A tryptophan projecting from a helix is the most distinctive residue of this site on a vertebrate endonuclease/exonuclease/phosphatase domain-containing protein. Leucines and methionines continue the hydrophobic surface beyond it, and a β-strand runs alongside. Every structure and binding effect described here comes from computation rather than experiment.

The target sequence is: MDGTGGNWATVGRRSRGGRRVHGQREKRKGKSVGLRIGTLNVGTMTGKGRELADMMERRKVDILCVQETRWKGSKAHSIGAGFKLFYYGVDSKRNGVGVVLKEEFVRNVLEVERVSDRVMSLKLEIEGVMLNVVSGYAPQVGCELEEKERFWSELDEVMESILMDMLVRGTEVMRR

The starting design, a 69-residue minibinder, is: MDDDWILFVVPFGDEEDLKRFLERFLKRLPRLLSERRSKDDPDFEVRIERIDGGFIIRMRNPFLLRESR

Backbone model:
Amino acid sequence: MDGTGGNWATVGRRSRGGRRVHGQREKRKGKSVGLRIGTLNVGTMTGKGRELADMMERRKVDILCVQETRWKGSKAHSIGAGFKLFYYGVDSKRNGVGVVLKEEFVRNVLEVERVSDRVMSLKLEIEGVMLNVVSGYAPQVGCELEEKERFWSELDEVMESILMDMLVRGTEVMRR
Amino acid sequence: MDDDWILFVVPFGDEEDLKRFLERFLKRLPRLLSERRSKDDPDFEVRIERIDGGFIIRMRNPFLLRESR
Repeated sequence: MDGTGGNWATVGRRSRGGRRVHGQREKRKGKSVGLRIGTLNVGTMTGKGRELADMMERRKVDILCVQETRWKGSKAHSIGAGFKLFYYGVDSKRNGVGVVLKEEFVRNVLEVERVSDRVMSLKLEIEGVMLNVVSGYAPQVGCELEEKERFWSELDEVMESILMDMLVRGTEVMRR
Repeated sequence: MDDDWILFVVPFGDEEDLKRFLERFLKRLPRLLSERRSKDDPDFEVRIERIDGGFIIRMRNPFLLRESR
């Protein structure tokens, strides 16, 4: 794998109180938890684990969502260099989604939801921040309408699940 | 727990698919927010970050960001 097509974004808690107001408080040093999150269509995970792990280490990527793993099963699998892949696939020849994490974040995983070979999500809690990471593999334009509609329904399902969980937790806090 | 974030890492290579996603997402928020108890509930914030071959959509949890009133 030559690493083409990959891209990266930094994700973390927004710095609170980052504005100066009337100069008395220098900007309160905002707490920033920089997590680099990216996505990559790997085309297959077979024979790619170490190469992917090395690339993530070199580029300091913390979480990588991968598509087209072409691995059957629903497992968590160490891929070397201190990285672990959570994946789901139905067929060893097509589709498959996953999320690769630094090993140190694995203990922060609270939930793994494997919806289909095109949609999965992880819920993590890192340094007081709750992260719901949804990894998806959208159907190409040429796919049948039914397959596209199923994907959108699966995304809707994940979307509602996450939002409802956030609502329930907020309600419980307020009732106490 | 101070913050919640929702990160939708779904590479949409088609801009129409992204618009469709945003429409479906935004359509759901008013329904969920109708369960809020007051207009003083926390502000909702959504950020979209373009990445090569896709988008990352970050959303701040409006129900868990209220630590003081």

The binder's first strand pairs with the target's backbone at Met130, Asn132 and Val134, while its first helix covers the target's Trp152, Leu155 and Met159. Each trial alters the binder and is compared with the running best, initially this design.

The first trial, Val9Ala/Arg60Glu, leaves predicted binding about the same and is not kept. Alanine, in the pairing strand, retains valine's packing on the target's Thr39 and Cys65 and adds backbone hydrogen bonds to Gln67 and Gly136. Position 60, in the third strand, goes from no steady contact to grazing the target's Arg19.

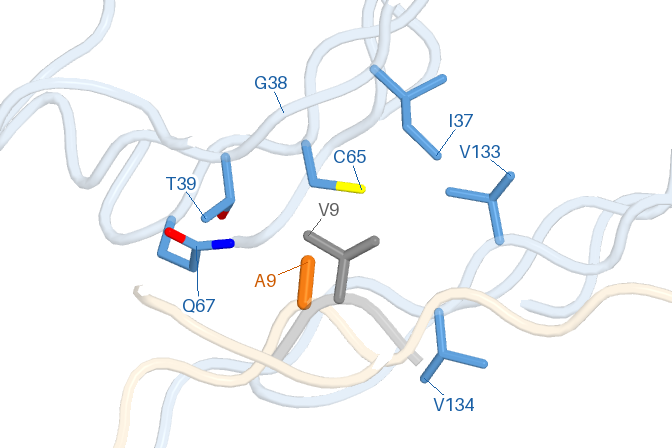
Val9Ala near the target's Thr39, Cys65 and Gln67, with the old side chain gray, the new one orange and target residues blue. These views use one predicted model apiece and draw its polar contacts as dashes; the text goes by what most predictions agree on, which may be fewer bonds.

With Val9Lys, the binder is predicted to bind more weakly. Lysine keeps valine's contacts, extends to the target's Ile37 and Gly38, and hydrogen-bonds to the backbone of Asn7 and Gly136. More contact need not help: fitting a long, charged side chain into this largely nonpolar spot may cost more than it returns.

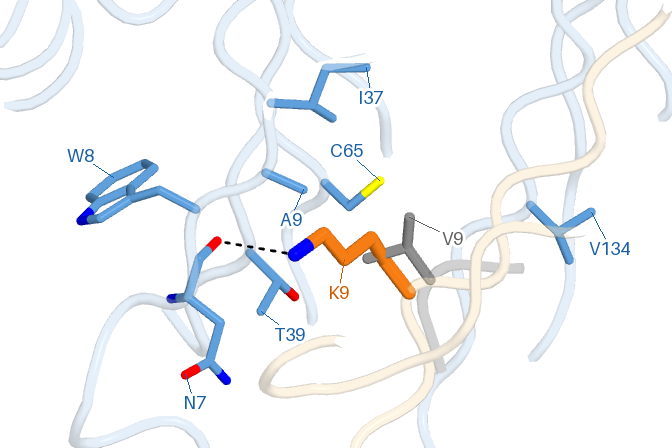
Val9Lys with the target's Asn7, Ile37, Thr39 and Cys65.

Asp3Tyr makes no appreciable difference to predicted binding. At the start of the first strand, a backbone hydrogen bond to the target's Met130 gives way to packing on Gly128, and the pose shifts. The exchange appears roughly even.

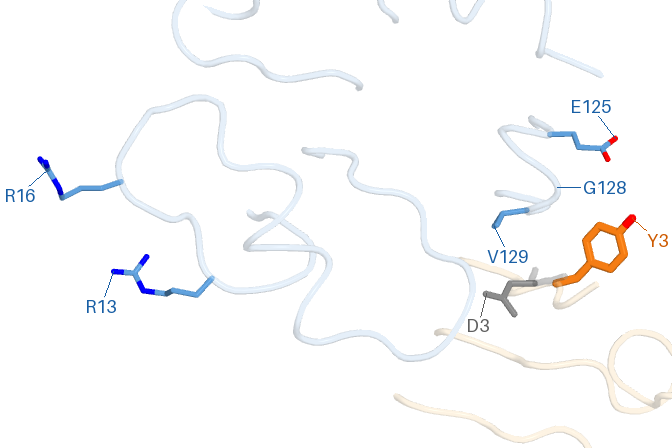
Asp3Tyr with the target's Glu125, Gly128 and Val129.

Predicted binding is also essentially unchanged by Arg37Leu. Neither side chain at this loop position steadily touches the target, so the added hydrophobicity has no evident partner there.

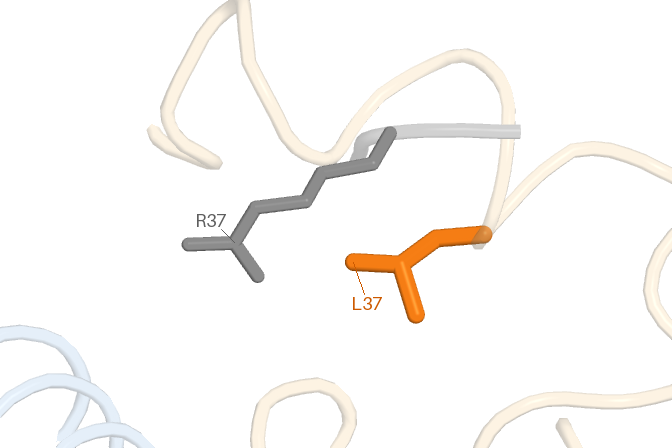
Arg37Leu, with the old binder laid onto the new pose and no target residue close enough to draw.

The Val10Ile variant is predicted to bind more tightly and becomes the running best. Valine, in the first strand, only skims the target's Val134, Gly136, Phe151 and Leu155, whereas isoleucine packs on Gly136 and Leu155. Its extra carbon probably fills space between the target's strand and helix while preserving the β-branching that suits a strand.

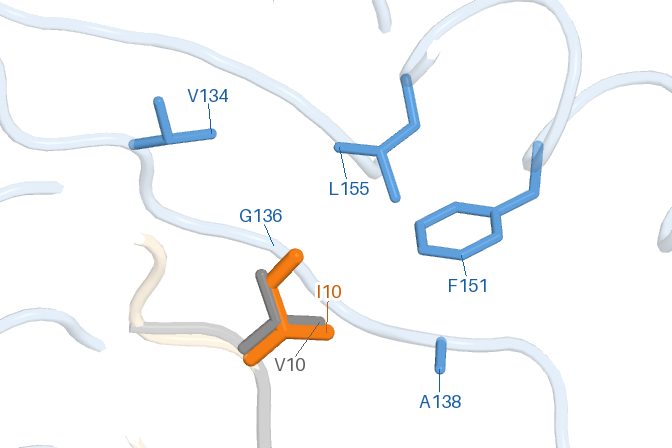
Val10Ile with the target's Val134, Gly136, Phe151 and Leu155.

Arg60Trp is predicted to bind more weakly than this new reference. Arginine has no steady partner, and the indole scarcely reaches the target's Met166, while the binder's Ile6 loses its packing on Asn132. The bulky ring may disturb its neighbours without finding a pocket of its own.

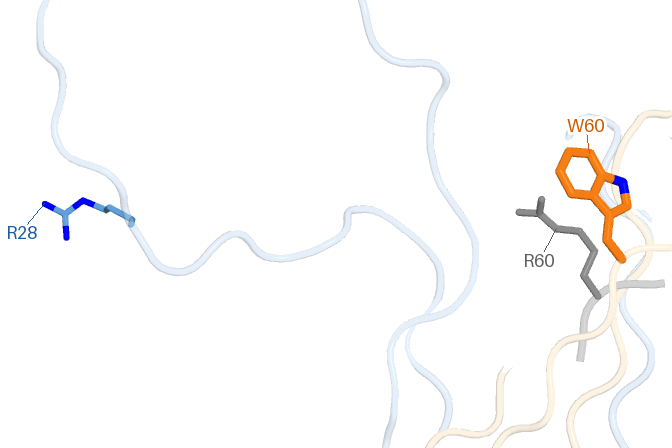
Arg60Trp with the target's Arg28.

Weaker binding is also predicted for Leu64Ile. In the binder's closing loop, leucine rests on the target's Gly170 and Val173, but isoleucine meets Met174 instead. The binder's Asp2 and Asp3 also lose backbone bonds to the target's Gly128. Since these side chains are isomers, shape is the likely cause.

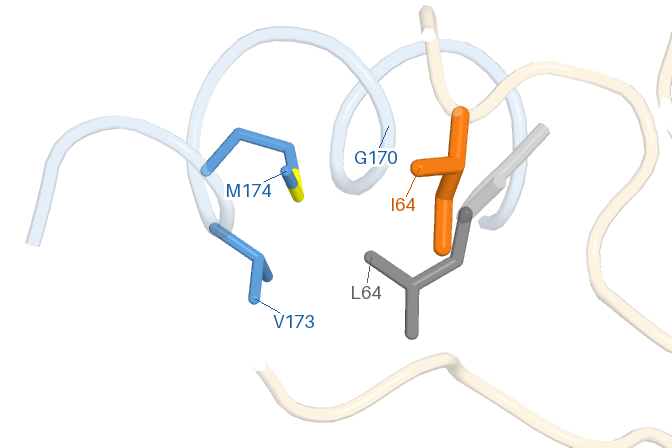
Leu64Ile with the target's Gly170, Val173 and Met174.

After Arg20Leu, the binder is again predicted to bind more weakly. Both residues pack from the first helix onto the target's Trp152, but the pose shifts and backbone bonds to Gly128 and Met130 disappear. Arginine can offer an indole a cation–π interaction that leucine cannot, although the contacts do not establish this as the reason.

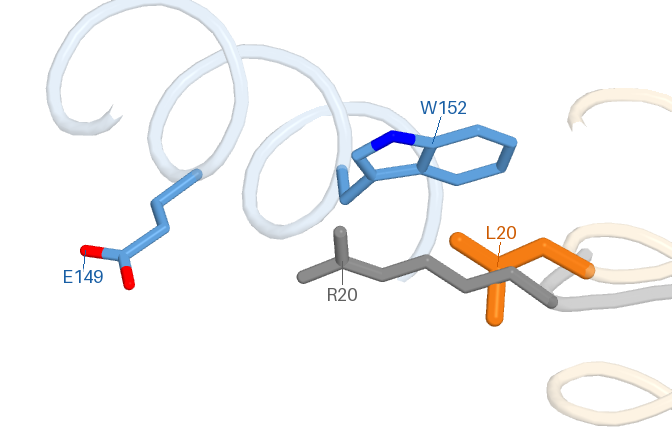
Arg20Leu with the target's Glu149 and Trp152.

Leu7Ala has little effect on predicted binding. Shortening this strand residue removes packing on the target's Val11 and Ile37 but preserves the backbone bonds to Asn132 and Val134. The position seems to contribute mainly through its backbone.

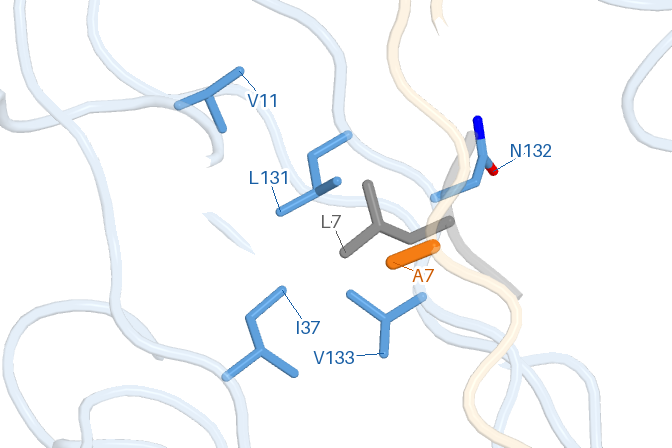
Leu7Ala with the target's Val11, Ile37 and Asn132.

The pair Asp4Glu/Leu32Ala is predicted to bind more tightly, and both substitutions are carried forward. In the first strand, glutamate retains aspartate's packing on the target's Met130 and Met166 and its salt bridge with Arg169, while adding packing on Arg169 and a hydrogen bond to Asn132. In the second helix, alanine gives up leucine's contact with the target's Leu163 and only brushes Leu167. Glutamate's longer reach is a plausible explanation, but neither substitution is tested alone.

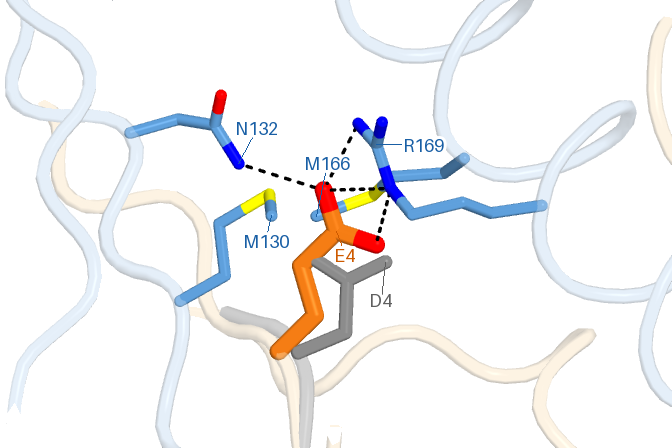
Asp4Glu with the target's Met130, Asn132, Met166 and Arg169.

Pro11Asp yields a design predicted to bind more tightly still, which takes over as the running best. Proline, at the end of the first strand, packs on the target's Gln67. Aspartate keeps that contact, packs on Tyr137, hydrogen-bonds to Asn41 and pairs with the backbone of Gly136 and Ala138. Proline has no amide hydrogen to donate, so replacing it probably lets the strand pairing extend, while the carboxylate suits the polar surroundings.

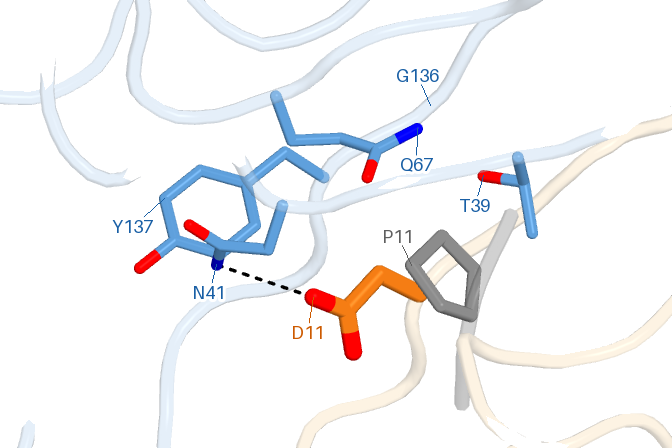
Pro11Asp with the target's Asn41, Gln67, Gly136 and Tyr137.

For Phe44Tyr/Glu45Val, the prediction is that the binder binds more weakly. Neither loop position steadily contacts the target before or after. Elsewhere, the binder's Trp5, Phe8 and Asp14 lose packing on the target's Leu131, Leu155 and Val141, respectively, but the contacts do not reveal why.

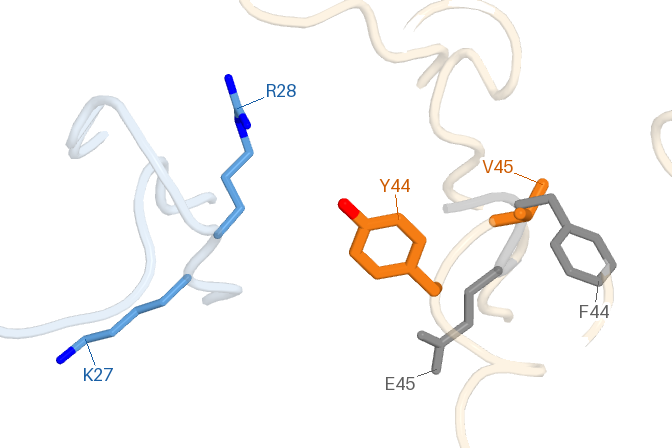
Phe44Tyr/Glu45Val with the target's Lys27 and Arg28.

Trp5Tyr/Phe44Tyr is predicted to bind far more weakly. Tyrosine in the first strand keeps tryptophan's backbone bonds and its packing on the target's Val11 and Leu131, adding Gly12 and Val129, while position 44 remains out of contact. The binder's Phe8 again loses the target's Leu155, and its Met1 loses Arg169. The smaller, hydroxyl-bearing ring may fit less well at position 5, but Phe44Tyr occurs in both this trial and the previous one, so responsibility cannot be assigned.

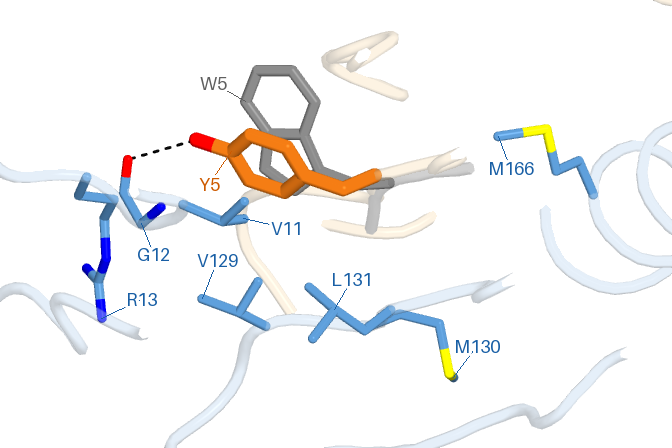
Trp5Tyr with the target's Val11, Gly12, Val129 and Leu131.

Asp2Lys/Leu7Val neither raises nor lowers predicted binding appreciably. Reversing the charge in the opening loop removes a salt bridge with the target's Lys31 but spares the backbone bond to Gly128. Valine reproduces leucine's strand pairing and its packing on the target's Val11, consistent with the tolerance of alanine here.

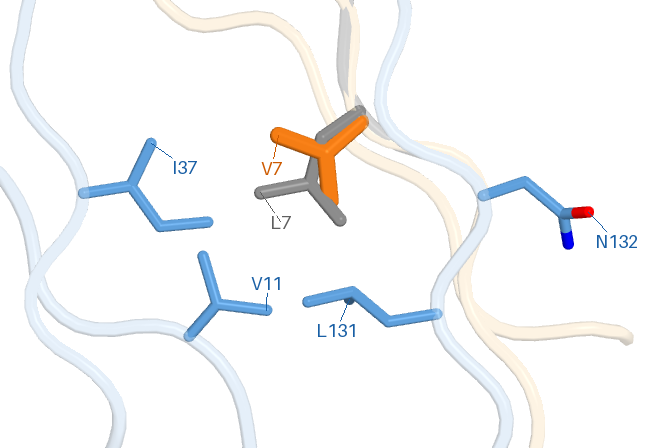
Leu7Val with the target's Val11, Ile37 and Asn132.

With Val9Gly, predicted binding stays about level, and the running best stands. Glycine loses the packing on the target's Thr39 and Cys65, keeps the pairing with Val134 and Gly136, and adds a backbone bond to Gln67. The binder's Ile56 now reaches the target's Gly38 and Thr39, perhaps compensating. Taken with alanine and lysine, this suggests a position that tolerates shrinking better than a long, charged side chain.

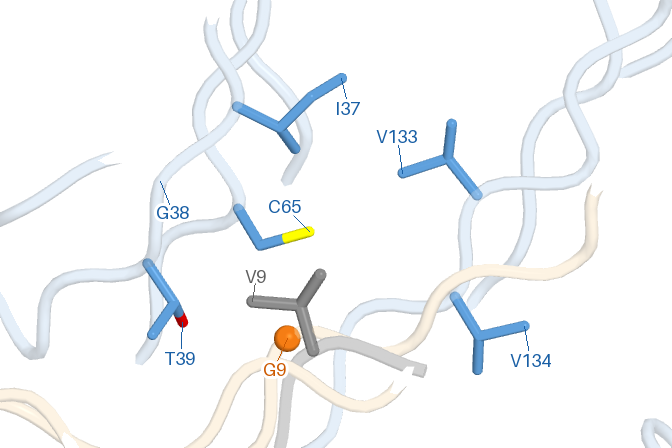
Val9Gly with the target's Thr39, Cys65 and Val134.

The best design overall carries Asp4Glu/Val10Ile/Pro11Asp/Leu32Ala. It is predicted to bind far more tightly than the starting design, and its interface is modelled with confidence.

Its sequence is: MDDEWILFVIDFGDEEDLKRFLERFLKRLPRALSERRSKDDPDFEVRIERIDGGFIIRMRNPFLLRESR

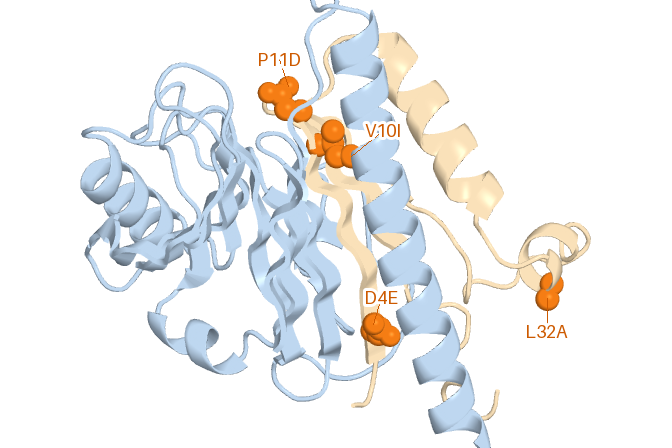
The final complex, with the target pale blue, the binder pale orange and side chains that differ from the start shown as orange spheres.

For this target, the predictions favor a binder whose first strand pairs along the target's backbone from Gly128 to Ala138. On that strand they favor isoleucine at position 10 against the target's Leu155, and aspartate rather than proline at 11 beside Asn41. Glutamate at 4 fits between the target's Asn132 and Arg169, though its support comes only in combination with Ala32. Positions 7 and 9 accept smaller side chains with their backbone bonds intact.

The favored design also lays Phe8, Phe12, Phe21 and Phe25 over the target's Trp152, Leu155, Met159 and Leu163, with its Arg24 and Arg28 bridging to the target's Asp156, although no trial varies these positions. The binder's Arg20 and Leu64 are best retained, as, more tentatively, are Trp5, Phe44 and Glu45. The predictions argue against lysine at position 9 and tryptophan at 60, and show no reward for added hydrophobicity in the loop at 37, which makes no steady contact with the target.